# A nanobody against a bacterial protein's helices and loops

A phenylalanine sits on a loop of the target, a bacterial large polyvalent protein-associated domain-containing protein, beside a helical surface rich in charged and polar side chains. The binder facing this site is a nanobody. Every structure and outcome here is computed, and none has been checked by experiment.

Target sequence: MNGMNKTEGMTVEEVMRRDKRFRYMLLARLQSDCEYYLGFGNRSTGRLWAGDEARQIEWMTRLYDGFPEDEKPRWLTREEIAEYANRMLVDR

Starting nanobody: QVQLQESGGGLVQAGGSLRLSCAASGYTSGIRIMAWYRQAPGKEREFVAAINIAGFTYYADSVKGRFTISRDNAKNTVYLQMNSLKPEDTAVYYCAAEVRRLTSITEYWGQGTQVTVSS

Predicted starting complex, target first:
């Protein structure tokens, strides 16, 4: 799981061309970093894969929306993404 | 509710190794991330390492490269492998778990296990 580090110059468009397994793993990493940030990480941005709160939420949303409805991950909902956004962007 | 039990603490000489375990019981299906903290005499409790249900790991800078957190998903047990131990690693080590709901996070803590590193 720990091989999902962001590489320099990677864009959402480049990621969307990767296979489904890679995209699920990256989405899981993005979620994990949010949960760390909101919990034990004490709102430190240093472990956010995308670099800051706004970019983290943007990446999650775009990757999530990029899956067809029948391929959406069962372990993440749009409501959860909205709650991450609220907790990370509004309740700073 | 979640119960956490640490084990594996003890006395070890500097440069040595020790492996801590934390077994979770009770409502373990709700655990999203487990962590180790430590508290040395006269100091505030500090973060050491964390691992989430997907296996992603997080470390304090002071332990990177020396400590490894891992998880046995089948047993709801988290391990902290501590190598190259230093006297400043002496502390009570606490296991913690976060159970996340959409709108809330509940933290549970173990009672701690003593690690003493002699020079």

Each round mutates the current lead, the best nanobody so far, and is judged against it. Residues are numbered sequentially along each chain, not by an antibody scheme.

## CDR3 and the surrounding surface

What happens with leucine in place of Ala54 and asparagine in place of Arg100? Ala54, in CDR2, has no steady partner, while Arg100, in CDR3, lies against the target's Glu35 and Tyr84, near its like-charged Arg87. The variant scores about level with the start, which remains the lead. Leu54 grazes the target's Ala28 and Ser32, and Asn100 makes no lasting contact. The binder's Leu102 gains contacts with target Tyr84 and Arg87, perhaps offsetting the loss.

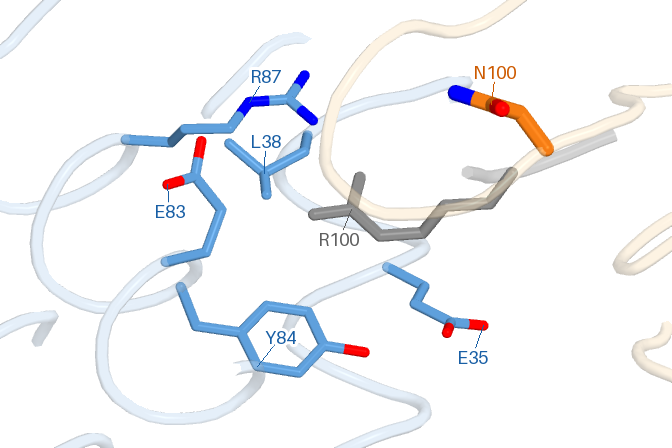
Asparagine (orange) in place of Arg100 (gray), with the target's Glu35, Tyr84 and Arg87 in blue. These views use one predicted model apiece and draw its polar contacts as dashes; the text follows the consensus of the predictions, so the two can differ.

How does arginine fare in place of Ala96, a CDR3 residue resting on the target's loop phenylalanine, Phe40? It is predicted to bind far worse. No reliable pose emerges, probably because a long, charged side chain fits badly so near the ring.

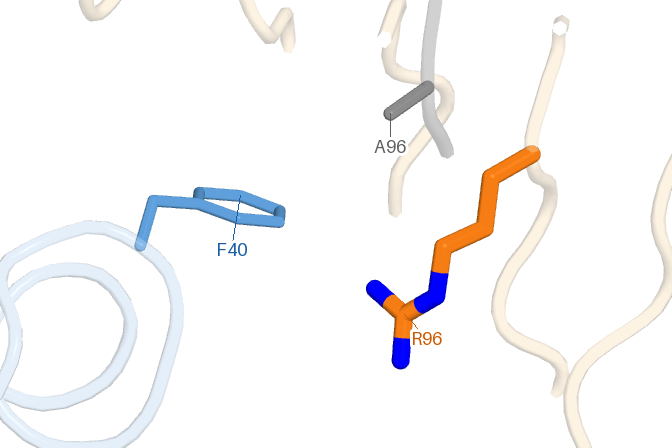
Arginine in place of Ala96, beside target Phe40.

What about isoleucine in place of Met34 with glutamine in place of Phe56? Met34, in CDR1, only brushes target Phe40, whereas Phe56, in CDR2, covers Ala28, Arg29 and Ser32 on a target helix. The pair scores far below the current lead and cannot be placed with confidence. Losing the aromatic cover is a plausible cause, though this round cannot separate the mutations.

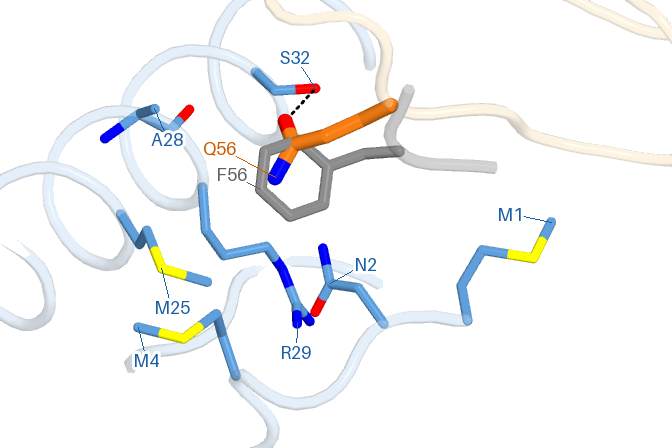
Glutamine in place of Phe56, with target Met25, Ala28, Arg29 and Ser32.

What does glutamine do in place of Glu98? This CDR3 glutamate lies against the target's Gly39 and Phe40 and hydrogen-bonds to the latter's backbone. The variant is a far better predicted binder and becomes the current lead. Gln98 keeps only the packing against Phe40, and the binder's Asn52 settles against target Ser32. The contacts hardly explain so large a gain, but a neutral amide may be easier to bury than a charged group of the same shape.

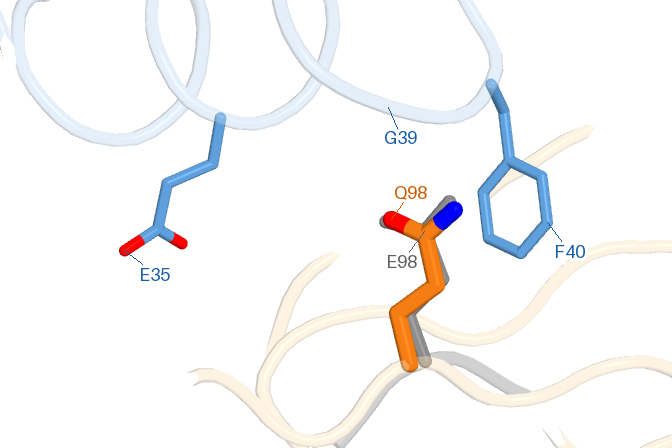
Glutamine in place of Glu98, with target Glu35, Gly39 and Phe40.

What follows from valine in place of Ala96 and glutamate in place of Val99? Of these CDR3 residues, Ala96 touches target Phe40 and Val99 has no regular contact. The design scores above the current lead, so both mutations are carried forward. Val96 still meets the ring, while Glu99 finds no partner. Valine may fill a small hydrophobic space that cannot take arginine, but its share of the gain is unknown.

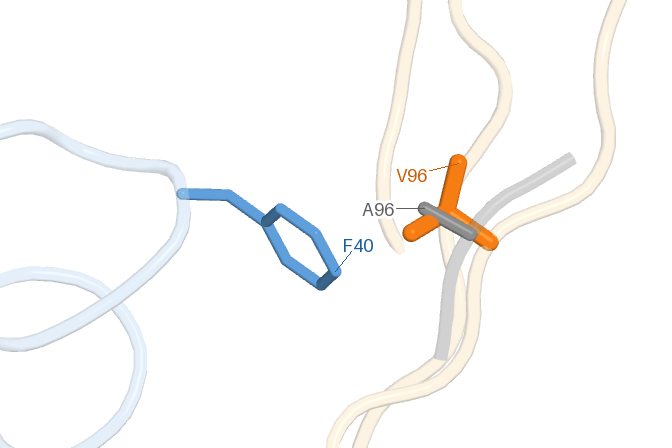
Valine in place of Ala96, beside target Phe40.

How does threonine compare in place of Arg100, which now lies along the target's Glu35 and Leu38? Predicted binding is far worse. Thr100 scarcely reaches Glu35, suggesting that arginine's length and charge are useful here. Asparagine's earlier tolerance may reflect its different background or its companion mutation.

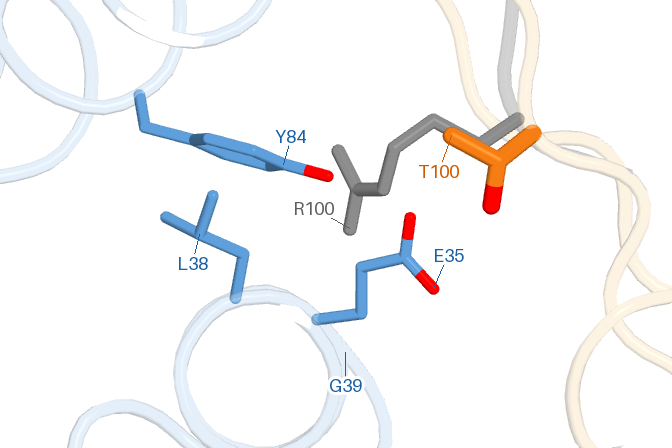
Threonine in place of Arg100, with target Glu35, Leu38 and Tyr84.

## CDR2 and CDR3 along the target's Ser32 helix

What is the effect of phenylalanine in place of Tyr58? This CDR2 tyrosine hydrogen-bonds to the side chains and backbone of the target's Ser32 and Asp33, and nestles against its Asp33, Tyr36 and Arg47. The variant scores far below the current lead, with no trustworthy pose. Only the hydroxyl is removed, so its hydrogen bonds appear to anchor the interface.

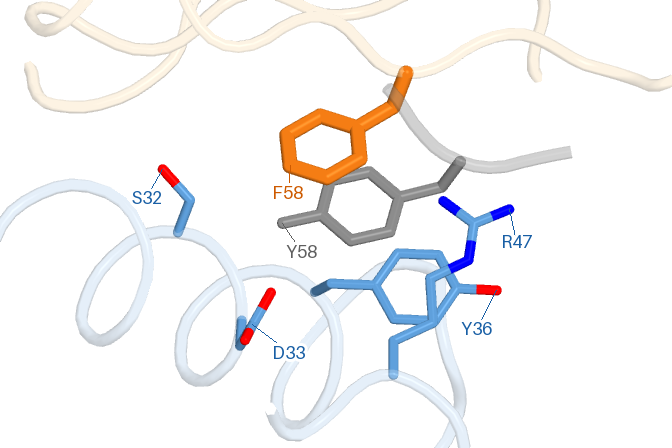
Phenylalanine in place of Tyr58, with target Ser32, Asp33, Tyr36 and Arg47.

What if leucine stands in place of both Gln98 and Arg100? The glutamine touches target Phe40, and the arginine target Glu35 and Leu38. This is a far poorer predicted binder, and its position on the target is uncertain. Purely hydrophobic side chains may suit this partly polar edge badly, though either mutation could be responsible.

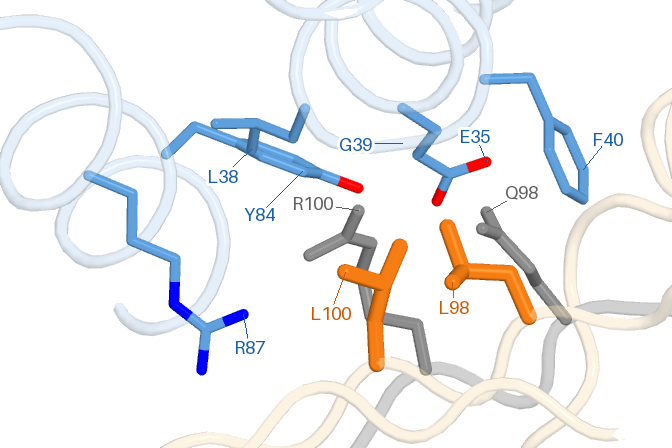
Leucines in place of Gln98 and Arg100, with target Glu35, Leu38 and Phe40.

What comes of serine in place of Asn52, a CDR2 residue that touches and hydrogen-bonds to target Ser32? The design is predicted to bind better and takes over as the current lead. Ser52 keeps both interactions. The binder's Arg100 gains a salt bridge to target Glu35, while its Tyr58 gives up the bond to the Ser32 side chain. A smaller polar residue may let the neighbouring groups settle more comfortably.

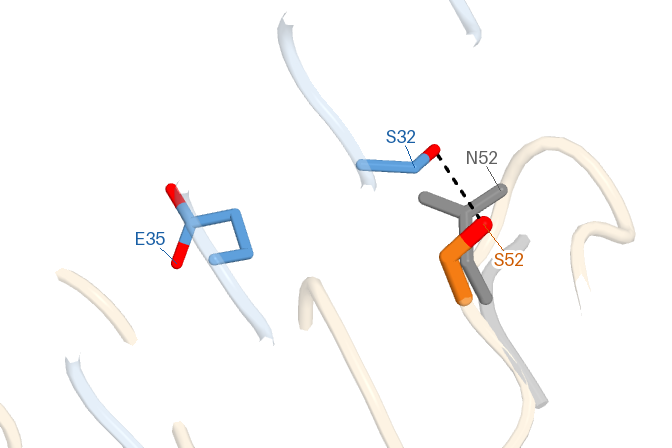
Serine in place of Asn52, with target Ser32 and Glu35.

And serine in place of Phe56, whose ring now spans the target's Met25, Ala28, Arg29 and Ser32? It scores below the current lead. Ser56 only skims Arg29 and Ser32, and the binder's Thr57 loses its hydrogen bond to target Asn2. This stretch of helix seems to prefer a broad nonpolar face, which also fits the glutamine result.

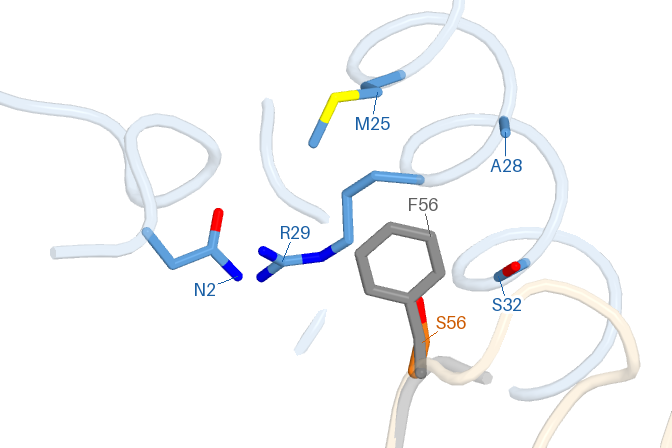
Serine in place of Phe56, with target Asn2, Met25, Ala28, Arg29 and Ser32.

How does aspartate behave in place of Tyr58? The tyrosine still bonds to target Asp33 and the backbone there and at Ser32, with its ring against target Tyr36 and Arg47. The variant is predicted to bind far worse and yields no dependable pose. Aspartate is shorter, lacks the ring and would probably be repelled by Asp33.

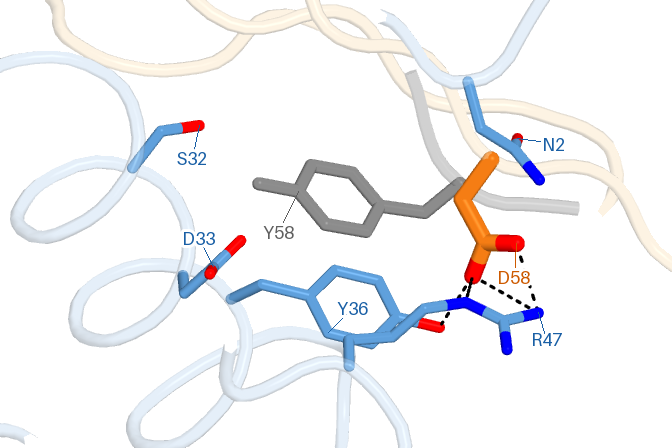
Aspartate in place of Tyr58, with target Ser32, Asp33, Tyr36 and Arg47.

## CDR1 and the neighbouring loops

What changes with isoleucine in place of Met34 and aspartate in place of Glu107, in CDR3? Both original residues make only glancing contact with target Phe40. Predicted binding is essentially unchanged, and neither mutation is kept. Ile34 still brushes the ring and Asp107 has no steady contact, so both positions seem peripheral. That points to the Phe56 mutation as the likelier cause when Ile34 was first tried.

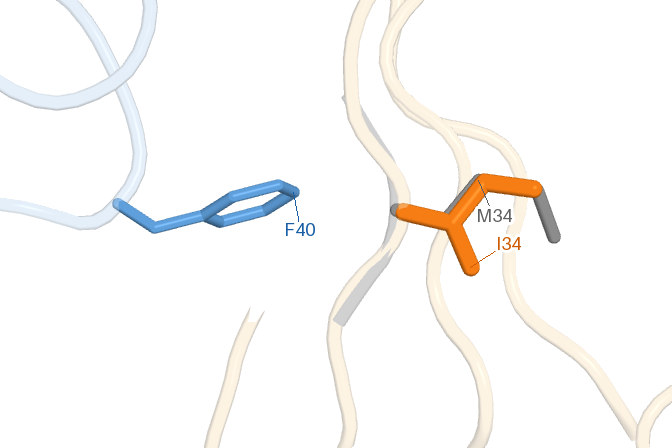
Isoleucine in place of Met34, near target Phe40.

Where do tyrosine in place of Arg32 and histidine in place of Tyr58 leave the design? Arg32, in CDR1, forms salt bridges with the target's Glu35 and Glu80, while Tyr58 bonds to its Ser32 and Asp33. The result falls far below the current lead. Tyr32 merely leans on Glu35, His58 touches only target Tyr36, and the backbone of the binder's Thr57 loses its bond to target Arg47. Lost charge pairing and lost hydrogen bonds may both contribute.

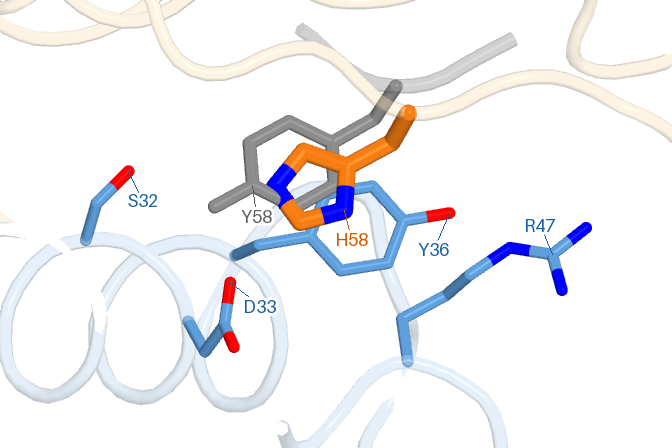
Histidine in place of Tyr58, with target Ser32, Asp33, Tyr36 and Arg47.

What about threonine in place of Ala54 with methionine in place of Gln98? Ala54 lightly touches the target's Ala28 and Ser32, and Gln98 rests on its Phe40. Together the mutations make a poorer predicted binder. Thr54 presses on Ala28, Met98 meets target Gly39 as well as Phe40, and the binder's Tyr58 regains its bond to the Ser32 side chain. These added contacts do not explain the decline, and neither mutation can be singled out.

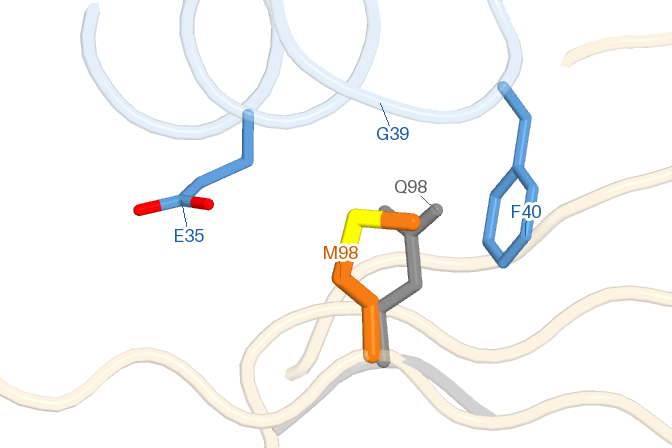
Methionine in place of Gln98, with target Glu35, Gly39 and Phe40.

How do arginine in place of Tyr58 and methionine in place of Arg100 fare? Tyr58 sits among the target's Ser32, Asp33, Tyr36 and Arg47, while Arg100 pairs with its Glu35 and touches its Tyr84. The variant scores far below the current lead, and no convincing pose is found. Arg58 would bring positive charge near target Arg47, and methionine cannot form a salt bridge, so either could be at fault.

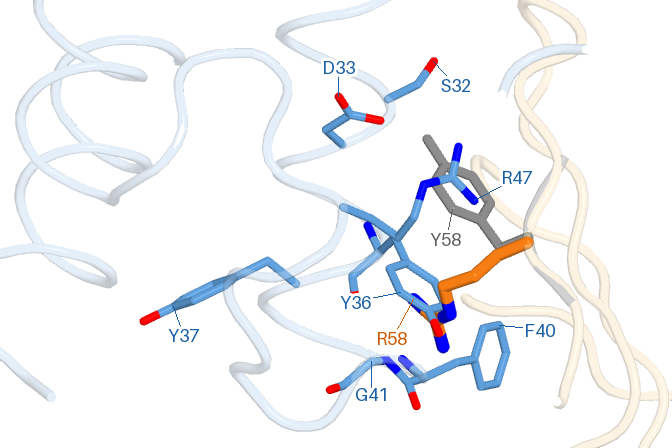
Arginine in place of Tyr58, laid onto the earlier design's pose, with target Ser32, Asp33, Tyr36 and Arg47.

## Around the target's Phe40

What does serine do in place of Glu107, which just grazes target Phe40? The two designs score about alike, so the current lead stays. Ser107 has no stable contact, and the binder's Thr57 loses its bond to target Asn2. As with aspartate, position 107 appears to matter little.

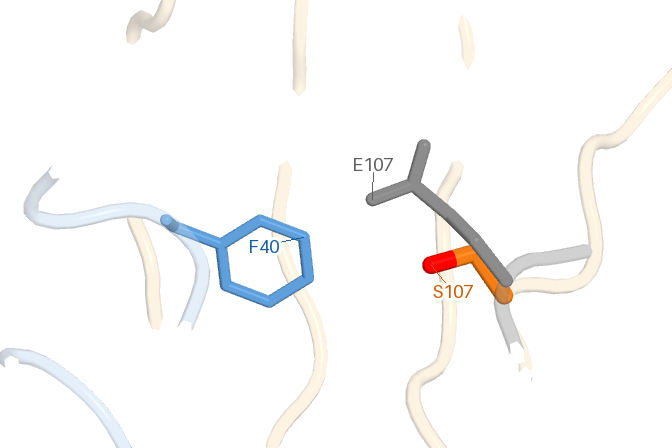
Serine in place of Glu107, near target Phe40.

What happens with tyrosine in place of Ala35, a CDR1 residue lying against target Phe40? The design is predicted to bind far worse. Tyr35 touches Phe40 and hydrogen-bonds to its backbone, but the binder's Ile33 loses that ring and meets target Glu35. The binder's Arg32 also loses its salt bridge to Glu35, and its Thr57 the bond to target Asn2. The added bulk probably pushes the surfaces out of register.

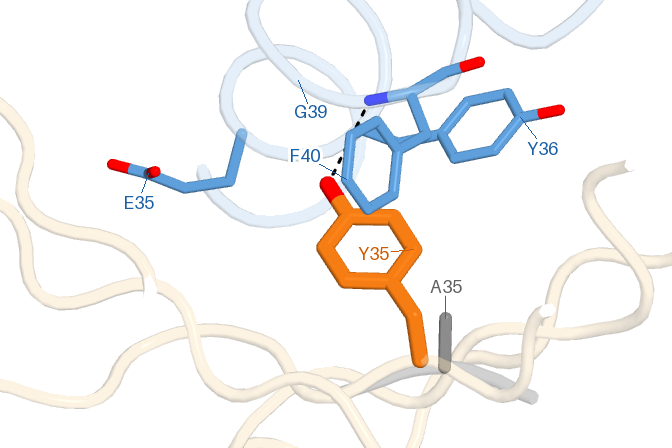
Tyrosine in place of Ala35, with target Glu35, Tyr36, Gly39 and Phe40.

How does tyrosine compare in place of Gln98, another neighbour of target Phe40? It scores far below the current lead. Tyr98 lies against the target's Gly39 and Phe40, and the binder's Ile33 gains contact with target Glu35. The contacts offer no clear cause, though the ring may be too bulky for a spot that suits glutamine.

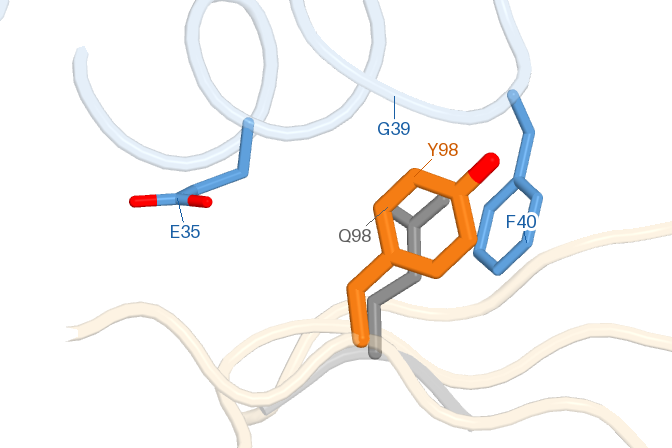
Tyrosine in place of Gln98, with target Glu35, Gly39 and Phe40.

## The whole interface

The best design overall has serine in place of Asn52, valine in place of Ala96, glutamine in place of Glu98 and glutamate in place of Val99. It is predicted to bind far better than the start, with a confidently modelled interface.

Final nanobody: QVQLQESGGGLVQAGGSLRLSCAASGYTSGIRIMAWYRQAPGKEREFVAAISIAGFTYYADSVKGRFTISRDNAKNTVYLQMNSLKPEDTAVYYCVAQERRLTSITEYWGQGTQVTVSS

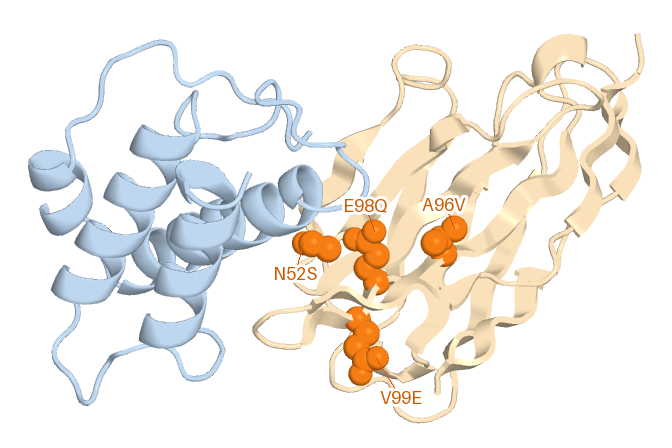
The final complex, with the target pale blue, the binder pale orange and side chains that differ from the start as orange spheres.

What does this target want from a binder? The predictions favor a snug, uncharged pocket for its Phe40, made of the binder's Ile33, Ala35, Val96 and Gln98 with framework residues Tyr37 and Phe47. Positions 35 and 96 do best small and nonpolar, and position 98 with a neutral amide.

Along the target's Ser32 helix, they favor a binder with tyrosine at 58 for both ring and hydroxyl, phenylalanine at 56 for cover, and a small hydrogen-bonding serine at 52. The binder's Arg32 and Arg100 supply positive charge for target Glu35, with Arg32 also reaching target Glu80. Binder positions 34 and 107 tolerate the modest changes tried.

The predictions argue against replacing the binder's Tyr58, removing its Phe56 ring or those arginines, and crowding the pocket with bulk or charge, even where a larger side chain adds contacts.